Scientist: The target is a DUF2807 domain-containing protein from Pedobacter sp.: MQSLNATGGSDVYTENTLKSDALYLTASGGSDLKLTLAVKDLSLTVSGGSDAELKGSGENMQATASGGSDIDAFDFAVSNAKVSVTGGSDANVNVSKALEASATGGSDISYKGNAVLKQTSSSKSGDIKRVK

The starting nanobody, numbered sequentially along its chain, is: EVQLVESGGGLVQPGGSLRLSCTTSTSGLPLYAMGWYRQAPGKQRELVASITTAGRIKYADSMKGRFTISRDNARNTVFLEMNNLTTEDTAVYYCNAIVEVIENLYQRYWGQGTQVTVSS

Predicted starting complex, target first:
Amino acid sequence: MQSLNATGGSDVYTENTLKSDALYLTASGGSDLKLTLAVKDLSLTVSGGSDAELKGSGENMQATASGGSDIDAFDFAVSNAKVSVTGGSDANVNVSKALEASATGGSDISYKGNAVLKQTSSSKSGDIKRVK
Amino acid sequence: EVQLVESGGGLVQPGGSLRLSCTTSTSGLPLYAMGWYRQAPGKQRELVASITTAGRIKYADSMKGRFTISRDNARNTVFLEMNNLTTEDTAVYYCNAIVEVIENLYQRYWGQGTQVTVSS
């Protein structure tokens, strides 16, 4: 199990695929992540204007974005995902089996893949949509 | 946590020179590289120069040999010598340091930036 907490406007990146059974990542304070991963389980939290760009593959992803933070993971294929976005944050995900999604506070989730959507909530200002 | 302290910015006339310096105040770091980026108003941050702990140097093509990066390994300090400056070099210059956190995972830290203004 590996974990990393990026703060203070630092940026975290890979130059080669990072392989791990479990990876726990948090980015805040304008810190950005640009990662290519081959993982089983990914837990990702981005906040405070922090962004994540993910490529590669995984089995399970739990992702949270808040405070004007974005997750770009169309190129990160997972089987199952739980995604929560709020505070003007957006997430783009690629899910093949099951997606649990919550979008509030002017936040959007776009997803591709064949996942069964188990939407848990969205506000009038939040949107969860499938894209090609 | 990594802290970067930049100095050497300021106002200079076209054709002038400046020397920027940047020191990490944190000892024991597994540093991989240090370098400089710059950002002019309304533009994206762009690489100026970088140098690895092994001494490999990279410059952006646009610097045209006017800038020289060097490093004082003993002091964890990187320098940028900037010559023949033009108004197009006006920007905030950011020091950065790269740490290899684990194999294949890098973390880049940024300084607060130092303003370079080239104006007559």

Colleague: All structures and binding changes here come from computational prediction, not measurement.

Scientist: With N104P in CDR3, would the binder hold the target more firmly?

Colleague: No, less firmly, the prediction says. Binder N104 only grazes target residues Y13 through T17, yet with proline the complex cannot be placed reliably. Such light contacts don't explain the loss. The starting design remains the baseline.

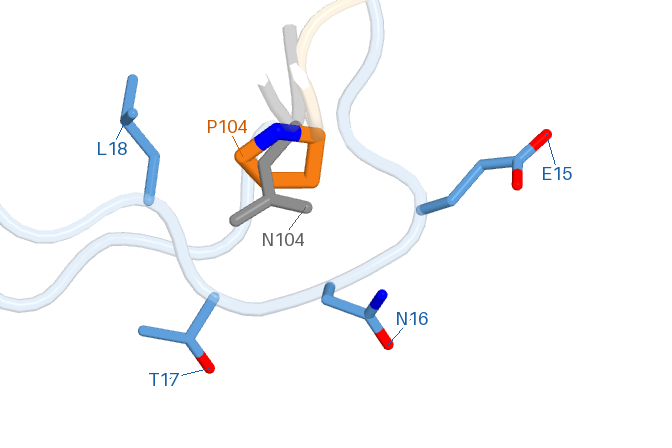
N104P near target E15, N16, T17 and L18, with the old side chain gray, the new one orange and target residues blue. These views use one predicted model apiece and draw its polar contacts as dashes; the discussion ignores those that don't recur across predictions.

Scientist: Should N104A go into affinity maturation?

Colleague: No; it is predicted to undermine binding severely, again leaving no dependable pose. Since both replacements fare poorly, I infer that asparagine helps shape the loop, a role proline's rigidity might partly cover. It stays.

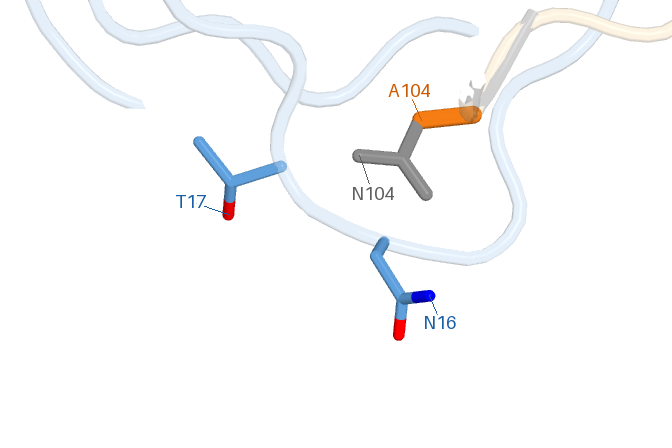
N104A near target N16 and T17.

Scientist: Is I98V/R108Y/Y109D bad news for binding?

Colleague: Yes, very bad news in the model, so the baseline stands. In that baseline, these CDR3 residues all meet the target: I98 rests against its Y13, R108 makes a backbone-to-backbone hydrogen bond with its D11, and Y109 lies against its S10. The candidate has no reliable pose, and no single substitution can be blamed.

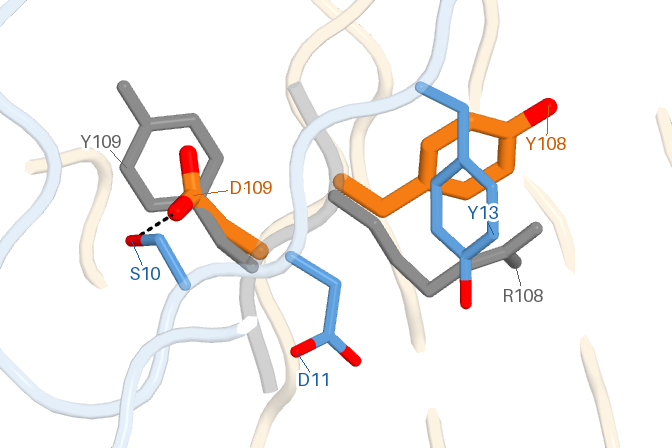
R108Y and Y109D with target S10, D11 and Y13.

Scientist: Characterise the effect of Y106I.

Colleague: Strongly unfavourable: predicted binding suffers, and we keep tyrosine. Binder Y106 pairs its backbone with target Y13 and presses against Y13 and E15. With isoleucine, the binding mode becomes uncertain. It could in principle make the same backbone bond, so the broad aromatic ring is probably what is missed.

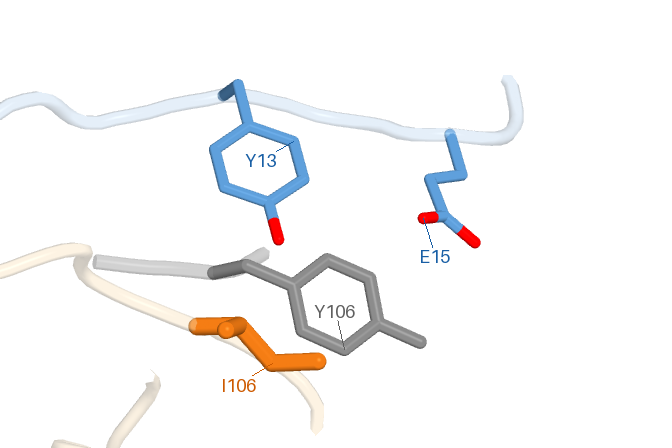
Y106I laid onto the earlier design's pose, with target Y13 and E15.

Scientist: Would I98V alone give a firmer hold?

Colleague: Yes, a firmer predicted hold, and this becomes the baseline. Valine touches target Y13 just as isoleucine does. The shorter side chain may fit more comfortably, though the contacts don't show why. This also points to R108Y, Y109D or both as the trouble in the triple candidate.

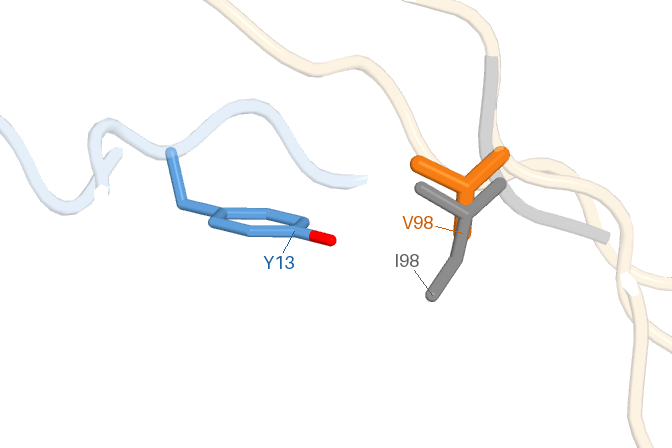
I98V beside target Y13.

Scientist: Is R108D worth taking forward?

Colleague: No; modelled binding drops sharply. Besides its backbone bond to target D11, R108 now leans on target Y13. Aspartate leaves no credible pose. It is too short to offer arginine's reach, and its negative charge may be repelled by D11.

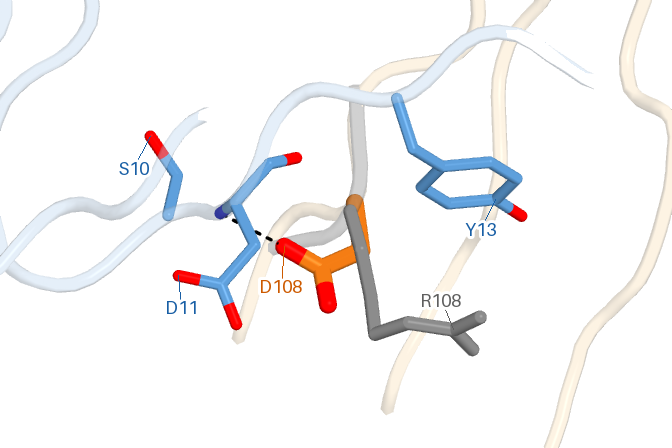
R108D with target S10, D11 and Y13.

Scientist: Does V101P/E103P/Q107I spell trouble?

Colleague: No, it's good news for predicted binding, and all three enter the baseline. In CDR3, P101 keeps valine's contact with target L4, and position 103 still only brushes target L18. Position 107 trades a hydrogen bond to target S10 for packing on L4, while keeping V12. Binder I102 loses its contact with L18. Isoleucine plausibly suits that greasy surface, and prolines may stiffen the loop, but this candidate cannot separate their contributions.

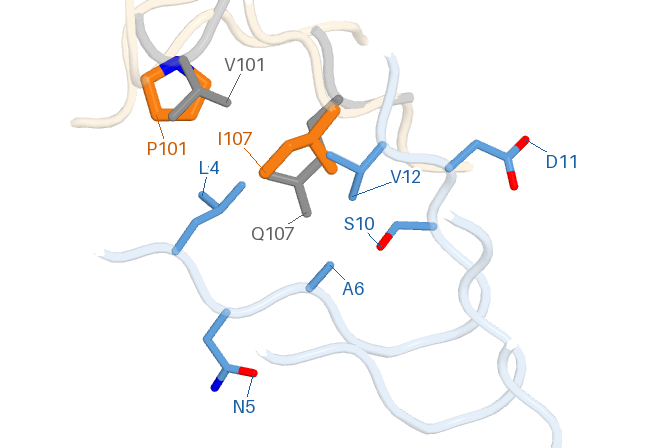
Q107I and V101P with target L4, A6, S10 and V12.

Scientist: How would you characterise E100Q?

Colleague: Neutral: computed binding is essentially unaltered, so the baseline keeps glutamate. Neither residue at this CDR3 position touches the target consistently, which may be why the charge matters little. Binder I102 regains target L18, with no evident benefit.

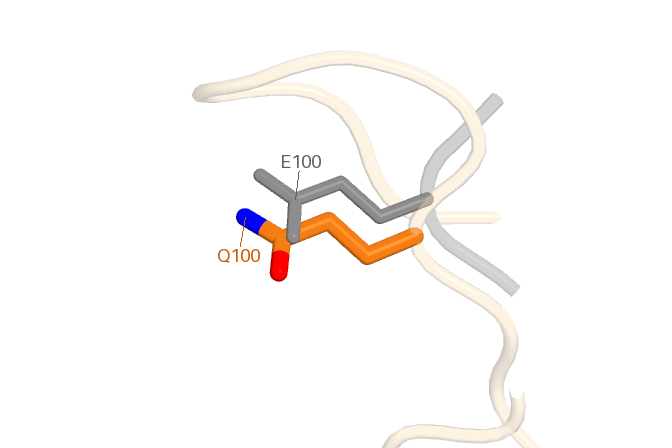
E100Q, with no target residue close enough to draw.

Scientist: Would L105R tighten the binder's grip?

Colleague: No, the predicted grip is far weaker, and leucine stays. L105, in CDR3, nestles against target L4, V12 and L18, all hydrophobic strand residues. With arginine, no convincing pose emerges. Burying a charge among those side chains would likely be costly.

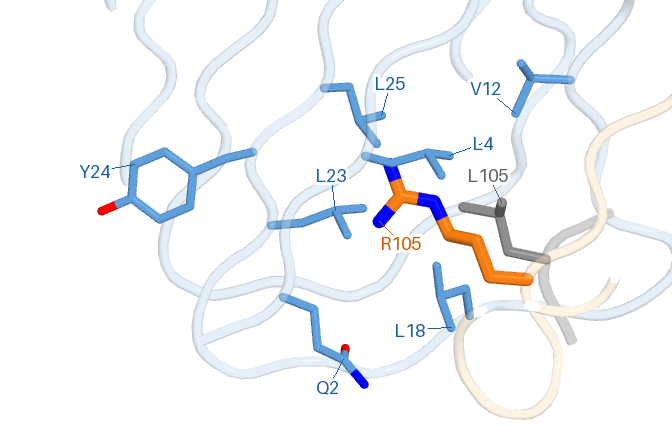
L105R laid onto the earlier design's pose, with target residues including L4, V12 and L18.

Scientist: Should I102Q be carried forward?

Colleague: No; it seems to undermine binding in the model. Both isoleucine and glutamine at this CDR3 position lie against target Q2, so no lost contact accounts for it. Perhaps the nonpolar side chain covers that spot at a lower cost in shedding water.

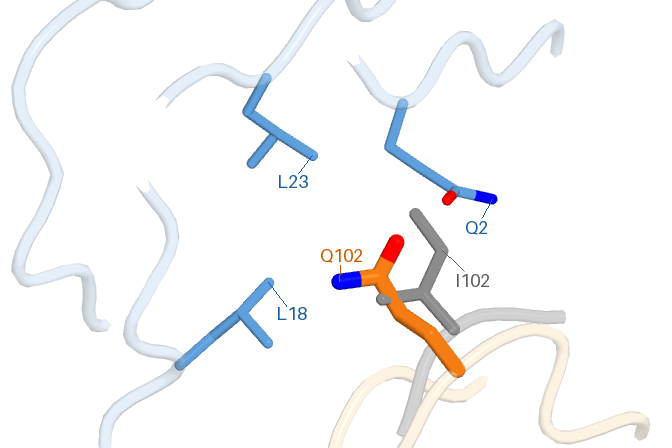
I102Q with target Q2, L18 and L23.

Scientist: Is R108K bad news?

Colleague: Yes, predicted binding weakens, so arginine stays. Lysine preserves the backbone bond to target D11 but loses the hydrogen bond that R108 makes to target Y13 in this baseline. Positive charge alone appears insufficient. Arginine's flat guanidinium group, with its several hydrogen-bond donors, probably suits Y13 better.

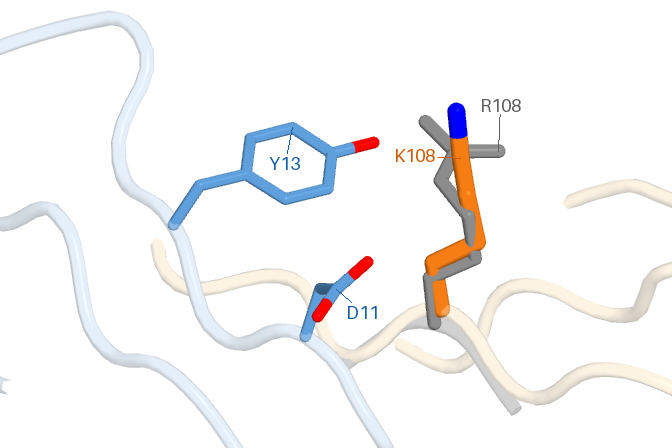
R108K with target D11 and Y13.

Scientist: What is the effect of P103H/L105P/I107P?

Colleague: Very unfavourable: modelled binding falls steeply, and the baseline is unchanged. P103 only skims target L18, but L105 and I107 both cover target L4 and V12, with L105 also reaching L18. The candidate cannot be positioned with confidence. Prolines could shrink that packing and distort the backbone that pairs with the target, although the three effects cannot be told apart.

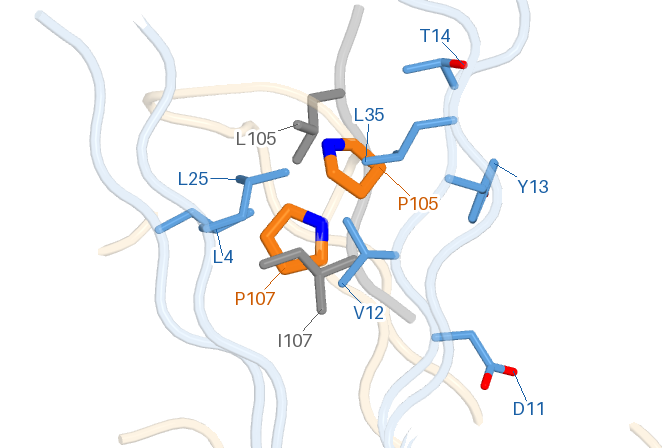
L105P and I107P laid onto the earlier design's pose, with target residues including L4, V12 and Y13.

Scientist: With V99F, would the binder hold on more firmly?

Colleague: Yes, more firmly by prediction, making this the baseline. Neither valine nor phenylalanine at this CDR3 position has a lasting contact with the target. However, binder I107 now also packs against target A6 and S10. The larger ring may act indirectly, by adjusting how the loop sits.

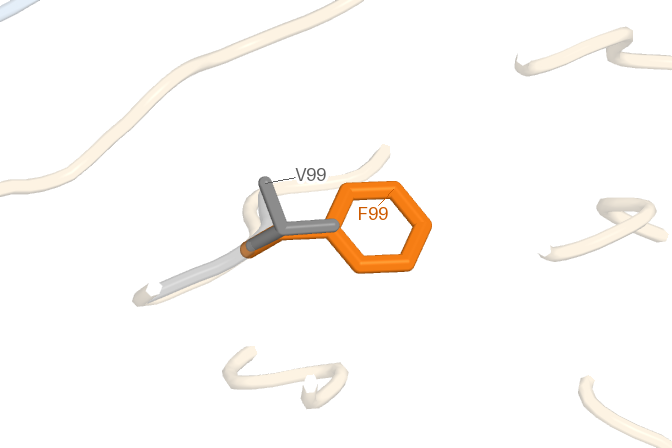
V99F, with no target residue close enough to draw.

Scientist: Does G28S belong in affinity maturation?

Colleague: No; it is expected to weaken binding, so glycine stays. This CDR1 position makes no consistent target contact either way, leaving the result unexplained. Glycine may permit a backbone shape that serine disfavours.

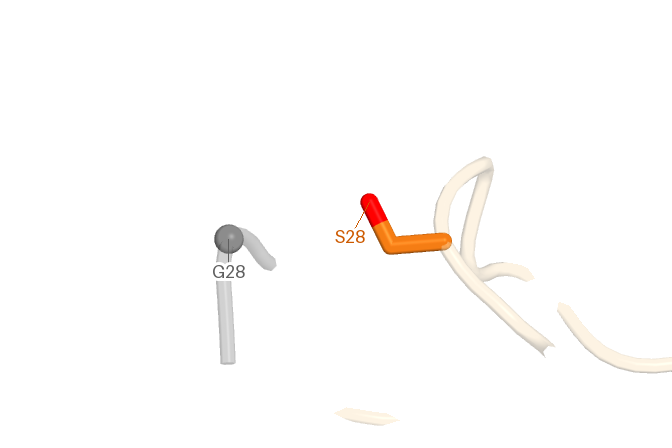
G28S, with the old binder laid onto the new pose and no target residue close enough to draw.

Scientist: Is P103E bad news?

Colleague: No, neither good nor bad for predicted binding, and the baseline keeps proline. P103 grazes target Q2 and L18, and glutamate grazes only L18. Because this restores the starting residue, it suggests that E103P adds little, at least in the present loop.

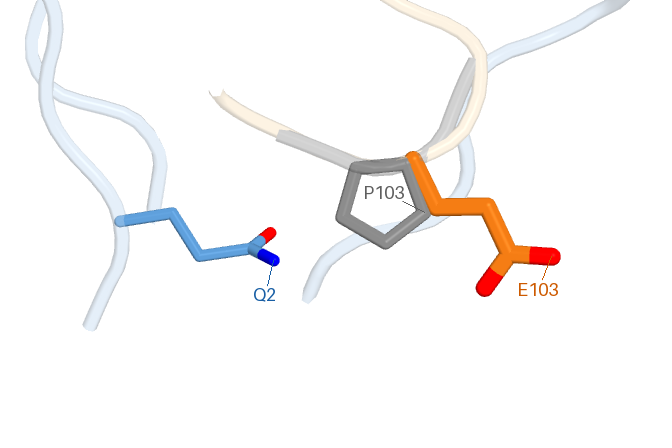
P103E near target Q2.

Scientist: Which design comes out best overall?

Colleague: The one carrying I98V/V99F/V101P/E103P/Q107I. It is predicted to bind far better than the start, with a confidently modelled interface. Its sequence is: EVQLVESGGGLVQPGGSLRLSCTTSTSGLPLYAMGWYRQAPGKQRELVASITTAGRIKYADSMKGRFTISRDNARNTVFLEMNNLTTEDTAVYYCNAVFEPIPNLYIRYWGQGTQVTVSS

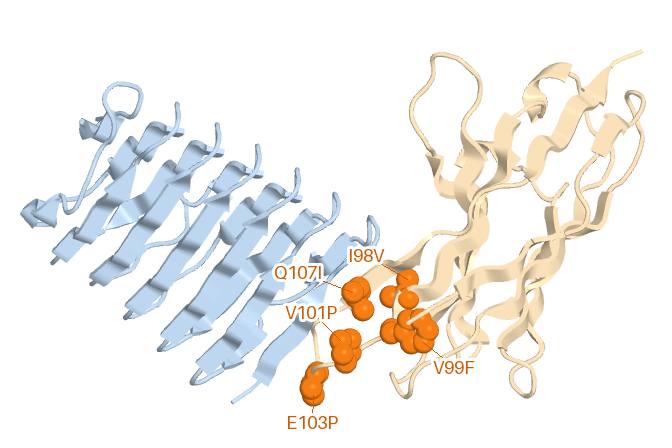
The final complex, with the target pale blue, the binder pale orange and side chains that differ from the start as orange spheres.

Scientist: What does this target want from a binder?

Colleague: The predictions favour a CDR3 that runs along the target's D11 to Y13 strand, held by backbone hydrogen bonds from binder Y106 and R108. They favour an aromatic ring at 106, against target Y13 and E15, and arginine at 108, bonding to Y13. Binder Y109 adds packing on target S10, and framework W110 hydrogen-bonds to target D11.

Alongside that strand, they favour nonpolar side chains. Binder L105 and I107 cover the patch around target L4 and V12, while P101 meets L4 and I102 meets Q2. Less directly, the binder does better with valine at 98, phenylalanine at 99, asparagine at 104 and glycine at 28. Positions 100 and 103 tolerate the changes tried.

The predictions argue against a charge at 105, glutamine at 102, isoleucine at 106, aspartate or even lysine at 108 and, less certainly, prolines at 105 and 107. They also warn against treating a residue as free to change just because it hardly meets the target.